The target is TusD, a subunit of a sulfurtransferase complex from Alteromonas. Its binding site combines a beta strand at the end of the chain with largely nonpolar surfaces on the neighboring helices.

Target sequence: MKTVSCLITSSPEHALRMQEALFTLRTFLSAGHAINNVFFYQAGCANANGYLHVPSDEFNANTAWREFSLEFNIPLLVCVSSAEKRGVIDTALSHEYEANGYNLHQPFEQVGIGEFFTRLHDADKLVQF

Starting design, a 69-residue minibinder: GAEEKLEEALKLGRMLRKNVHKPLEVIIVHPASPDSENIARYIVRELKKRKKELGKDIRVVAIPVKDIL

The binder's first strand pairs with the target's last, around target Leu126. Its first helix and the following loop cover target Phe117 and Leu120, while its tail lies against target Phe23, Thr24, Thr27 and Phe28.

All structures and changes in binding here come from computation, not experiment. Each step is made on the best design so far and compared with it, and substitutions are carried forward only where stated.

## Step 1: L16K/L69W

What does L16K/L69W do to the starting design?

It underperforms in silico. Binder Leu16 rests on target Leu126, whereas the charged lysine finds no lasting partner. Binder Trp69 meets target Phe28 and Lys125 in place of Thr27. The binder shifts, and its helix and loop lose contacts with target Phe117 and Leu120, which may explain the decline.

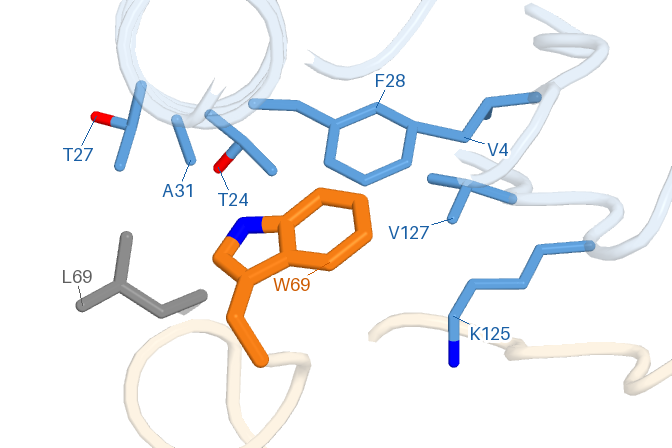
L69W near target Thr27, Phe28 and Lys125, with the old side chain gray, the new one orange and target residues blue. Throughout, dashed lines are the polar contacts of just the one model drawn; the discussion ignores those that don't recur across predictions.

## Step 2: L12I/V65G

How does the design fare with L12I/V65G?

It is far less likely to bind, by the model. Binder residue 12 trades target Leu126 and Gln128 for Leu7, and glycine at 65 gives up valine's contact with target Phe23. A branched isoleucine may suit the helix poorly, or glycine may loosen the tail.

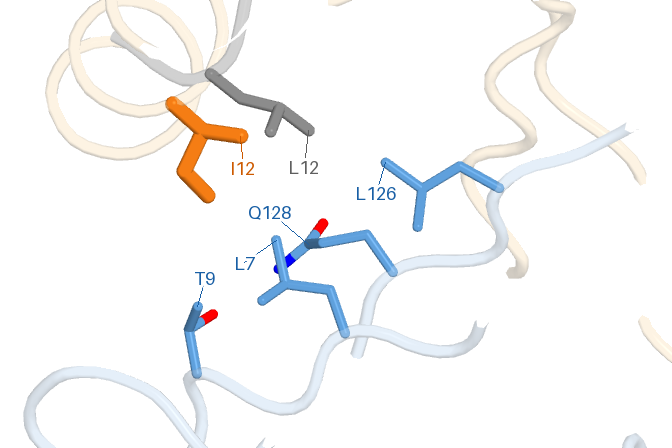
L12I with target Leu7, Leu126 and Gln128.

## Step 3: I27G/V65T

What follows from I27G/V65T?

The pair is predicted to be strongly deleterious. Binder Gly27 keeps the backbone hydrogen bond to target Leu126 but loses isoleucine's packing against Lys125 and Val127. Binder Thr65 still touches target Phe23 and adds a hydrogen bond to Glu20. Glycine, a poor strand former, is a plausible cause, though it is not tested alone.

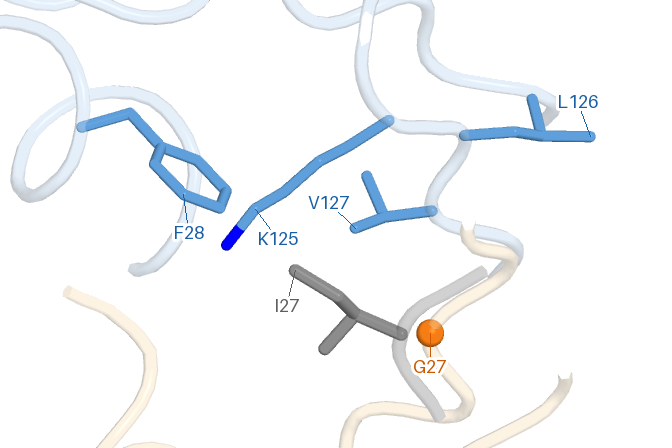
I27G with target Lys125, Leu126 and Val127.

## Step 4: L6F/V44S

Does L6F/V44S change the prediction?

Yes, it outperforms the start in silico and is carried forward. Neither helical position holds a steady target contact, before or after. Elsewhere, binder Ile27 and Val29 gain backbone hydrogen bonds with target Gln128, while some packing on target Lys125, Glu20 and Phe23 is lost. The benefit is presumably indirect, and the new bonds cannot be the whole explanation, since step 1 gains them too.

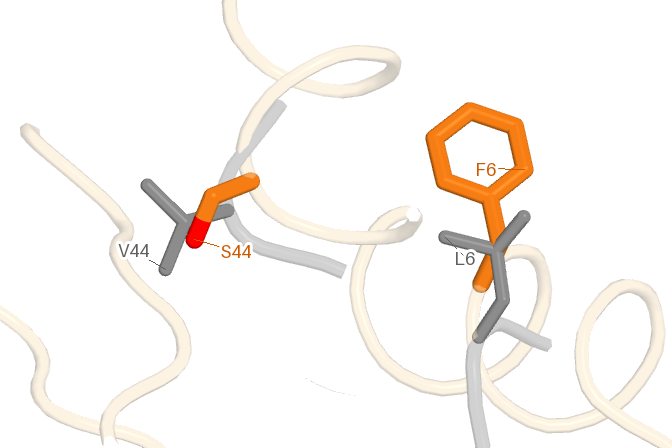
L6F/V44S, with no target residue near enough to draw.

## Step 5: L24G/E25W

What happens when the strand carries L24G/E25W?

The variant underperforms badly in silico. Beforehand, binder Leu24 nestles among target Leu120, Lys125 and Leu126, and binder Glu25 pairs with the target backbone and forms a salt bridge to Lys125. Afterward, the binder cannot be placed reliably. Removing leucine probably takes away a nonpolar anchor, although tryptophan may contribute.

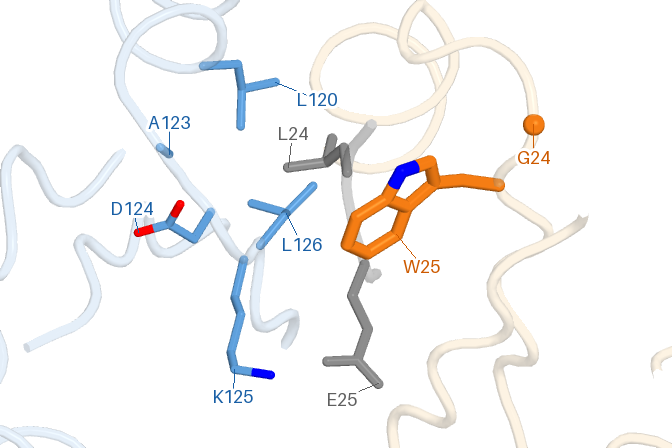
L24G/E25W laid onto the earlier pose, near target Leu120, Lys125 and Leu126.

## Step 6: P23V/V26A

How does P23V/V26A compare with the best design so far?

By the model, binding becomes far less likely. Binder residue 23 only grazes the target in either form, and Ala26, like valine, touches target Leu126. The binder shifts, however, and its first helix loses contacts with target Leu7, Phe117 and Leu126, despite gains elsewhere. Proline's rigidity or valine's bulk may keep helix and strand aligned.

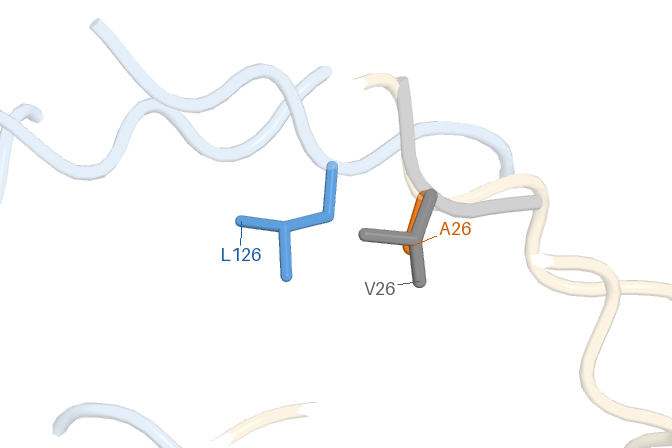
V26A with target Leu126.

## Step 7: K22E/L24R

What is the effect of changing charges with K22E/L24R?

A strongly deleterious effect is predicted, and no dependable binding pose emerges. Binder Lys22 normally lies against target His121 and hydrogen bonds to the backbone of Ala123. Glutamate cannot donate such a bond, and arginine at 24 would bring charge beside target Leu120 and Leu126. Either could be responsible.

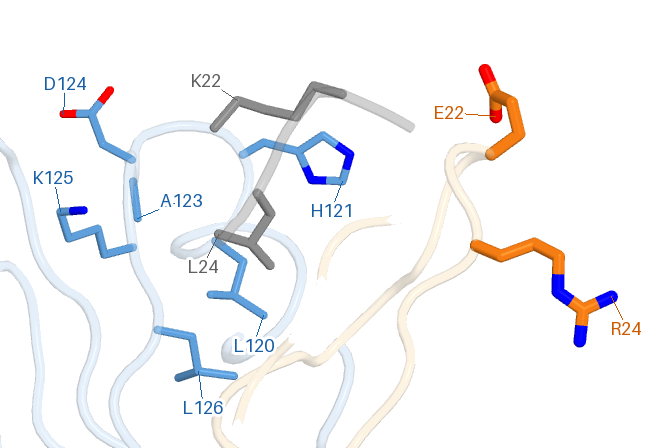
K22E/L24R laid onto the earlier pose, near target Leu120, His121, Ala123 and Leu126.

## Step 8: M15H/I27D

Where does M15H/I27D leave the design?

The pair is predicted to be about neutral and is not kept. Histidine at 15 loses most of methionine's contact with target Phe117. Binder Asp27 retains the backbone bonds to target Leu126 and Gln128, exchanging packing on Val127 for a salt bridge with Lys125. That bridge, and another between binder Glu25 and target Lys2, may offset the lost packing.

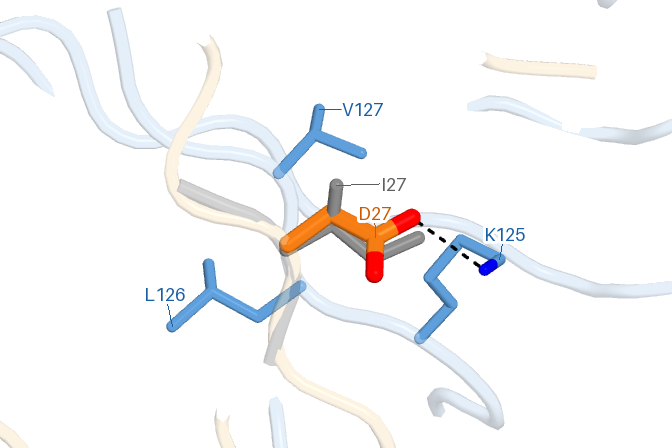
I27D with target Lys125, Leu126 and Val127.

## Step 9: V20N/V65K

What comes of the loop substitutions V20N/V65K?

The design underperforms by a wide margin in silico. Binder Val20 covers target Leu120, but the polar asparagine makes no stable contact. Binder residue 65 only skims the target, whether valine or lysine. The loss at position 20 is therefore the more visible explanation, though the lysine cannot be cleared.

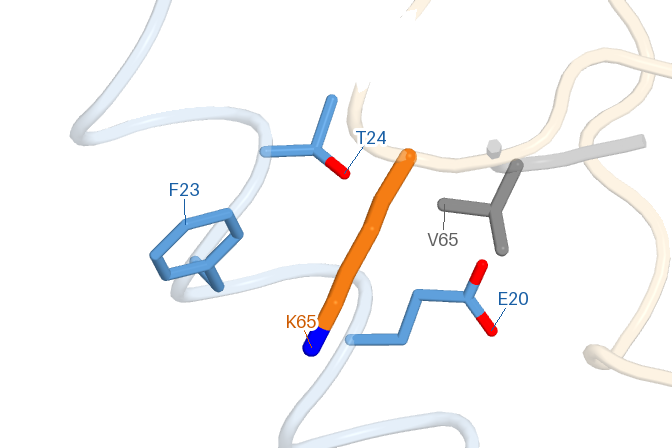
V65K with target Glu20, Phe23 and Thr24.

## Step 10: I28Y/L69I

How does the design respond to I28Y/L69I?

The model makes it much less likely to bind. Binder Tyr28 presses on target Gln128, which isoleucine only brushes. At 69, leucine's packing against target Phe23, Thr24 and Thr27 dwindles to a faint touch on Thr27. Tyrosine's bulk or the altered tail could be at fault, and the contacts do not settle which.

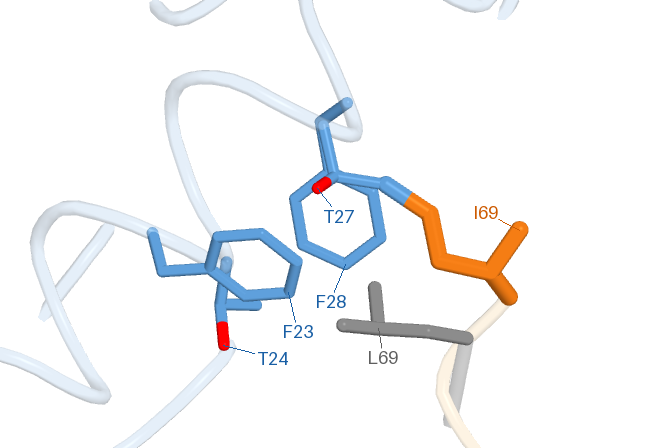
L69I with target Phe23, Thr24 and Thr27.

## Step 11: L12I/P31I

What does the model make of L12I/P31I?

It predicts a strongly deleterious change and finds no convincing placement for the binder. Previously, binder Leu12 contacts target Leu7, while binder Pro31 hardly reaches target Arg17 and Glu20. L12I also appears in step 2, which casts suspicion on it, but losing proline could reshape the loop.

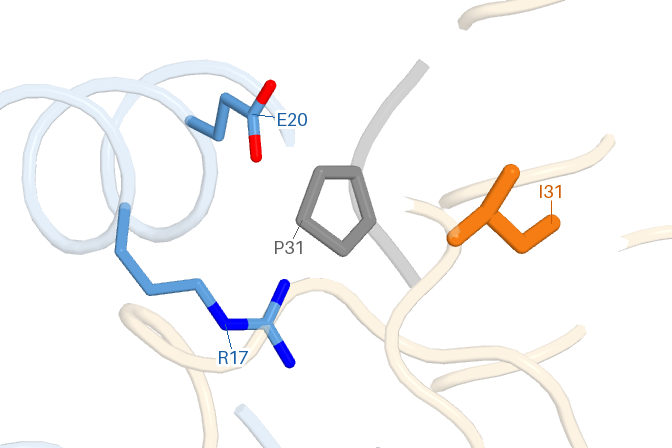
P31I laid onto the earlier pose, near target Arg17 and Glu20.

## Step 12: L12Q/K22E

What is expected from L12Q/K22E?

In silico it underperforms severely, leaving the binder's position uncertain. Glutamine puts a polar group where binder Leu12 meets target Leu7. Glutamate reverses the charge near target His121, at the end of a helix, where exposed carbonyls generally favor a positive group. Both are plausible liabilities, and neither is isolated.

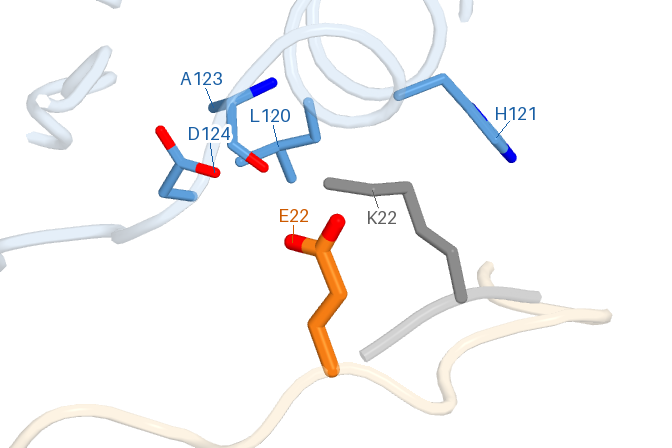
K22E laid onto the earlier pose, near target Leu120, His121 and Ala123.

## Step 13: A2V/H30L

How does A2V/H30L fare?

It is predicted to be beneficial and becomes the best design so far. Binder residue 2 has no regular target partner in either form, and leucine at 30, like histidine, just grazes target Arg17. Elsewhere, binder Leu12 and Ile28 settle against target Gln128, and the backbone of binder Ala32 hydrogen bonds to target Glu20. The substitutions may act by adjusting how the binder sits.

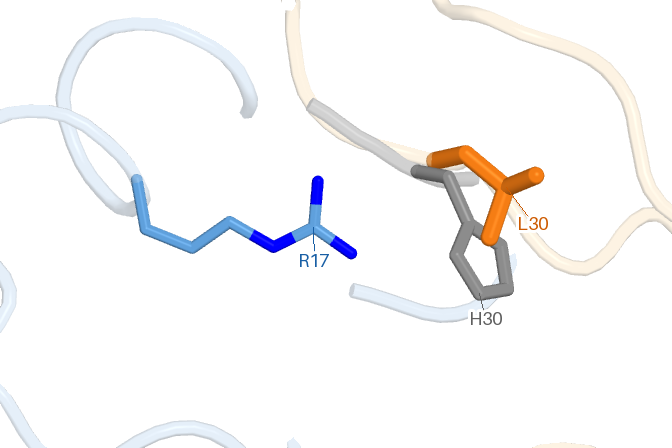
H30L with target Arg17.

## Step 14: L16I/E25V

Does L16I/E25V alter the outlook?

Binding is about as likely as before, by the model, so the pair is set aside. Binder residue 16 moves from target Phe117 and Leu126 to Leu120. Binder Val25 loses the salt bridge to target Lys125 and the backbone bond to Asp124, but stays paired with Leu126. The bridge seems dispensable here, perhaps because valine suits strands.

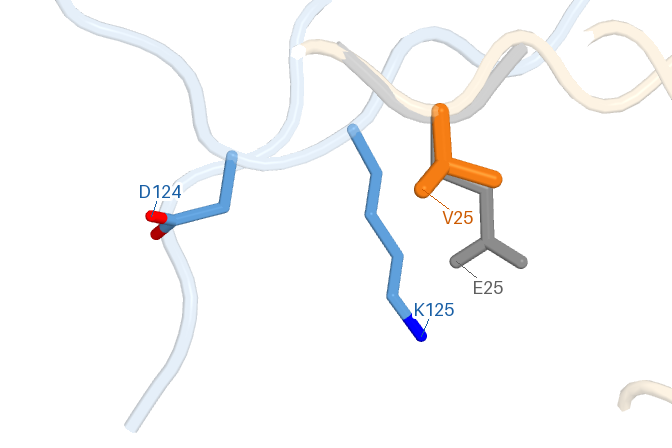
E25V with target Asp124 and Lys125.

## Step 15: N19V/L24P

What results from N19V/L24P?

The variant greatly underperforms in silico. Binder Val19 touches target Phe117, as asparagine does. Binder Pro24 keeps target Leu120 and Lys125 but exchanges Leu126 for Ala123 and Asp124, and binder Leu16, Val20 and Lys22 also lose contacts. Proline's constrained backbone and short reach probably disturb the start of the strand.

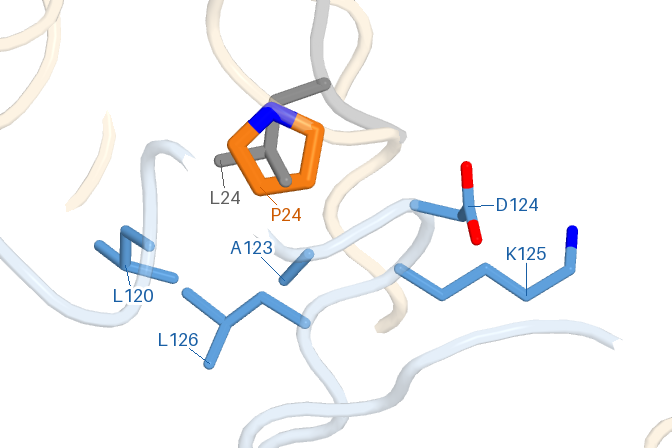
L24P with target Leu120, Ala123, Asp124, Lys125 and Leu126.

## Step 16: L24M/L30Y

How does L24M/L30Y compare?

This pair is predicted to be highly deleterious. Binder Met24 keeps target Leu120 and Lys125 but reaches Asp124 instead of Leu126, while residue 30 remains marginal to target Arg17. Hydrogen bonds to target Asp124 and Glu20 disappear, as does binder Leu12's contact with target Gln128. Leucine's particular shape may matter at 24, although tyrosine could also undo the gain from step 13.

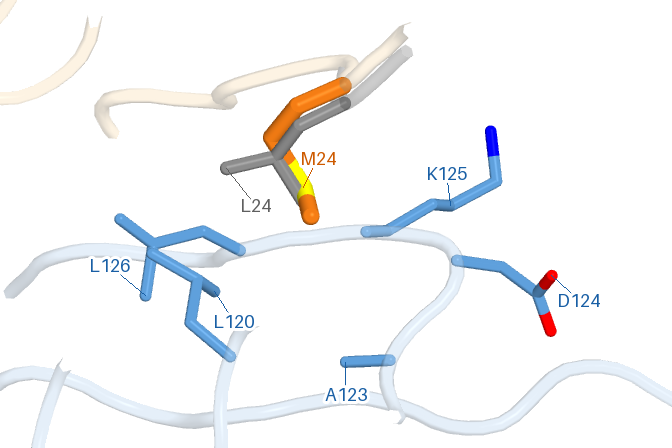
L24M with target Leu120, Asp124, Lys125 and Leu126.

## Step 17: I28V/L69G

What happens when I28V/L69G shortens two side chains?

The predicted effect is roughly neutral, and the pair is not adopted. Binder Val28 retains little of isoleucine's contact with target Gln128, and Gly69 gives up packing on target Phe23, Thr24 and Thr27. Binder Val65 and Ile68 gain contacts with target Glu20 and Thr24, respectively, possibly compensating. Lost Leu69 packing alone is thus unlikely to explain step 10.

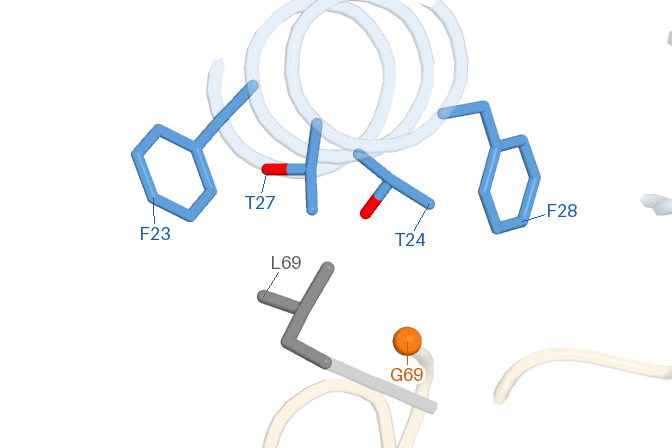
L69G with target Phe23, Thr24, Thr27 and Phe28.

## The resulting design

The best design overall comes from step 13 and carries A2V/L6F/H30L/V44S. It far outperforms the start in silico, although none of its new side chains makes a firm target contact.

Final sequence: GVEEKFEEALKLGRMLRKNVHKPLEVIIVLPASPDSENIARYISRELKKRKKELGKDIRVVAIPVKDIL

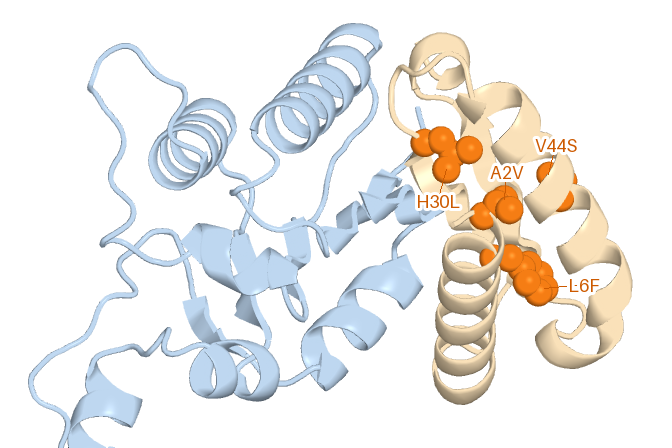
The final complex, with the target pale blue, the binder pale orange and side chains that differ from the start as orange spheres.

## What this target wants

The predictions favor a binder strand whose residues 25, 27 and 29 pair through the backbone with target Asp124, Leu126 and Gln128. Around it, they favor nonpolar cover for target Leu7, Phe117, Leu120 and Leu126, supplied by binder Leu12, Val20, Leu24, Val26 and an aliphatic residue at 16. Binder Lys22 adds hydrogen bonds at the end of the target helix. Because substitutions come in pairs, these individual preferences remain inferences.

There appears to be room for histidine at binder position 15, valine at 25 or 28, aspartate at 27 and glycine at 69, and gains can come from positions with little target contact. The predictions disfavor designs that replace binder Leu12, Leu24 or Val65, reverse the charge at 22, put polar residues at 16 or 20, shrink Val26, or bring glycine, proline or bulky aromatics into the pairing strand.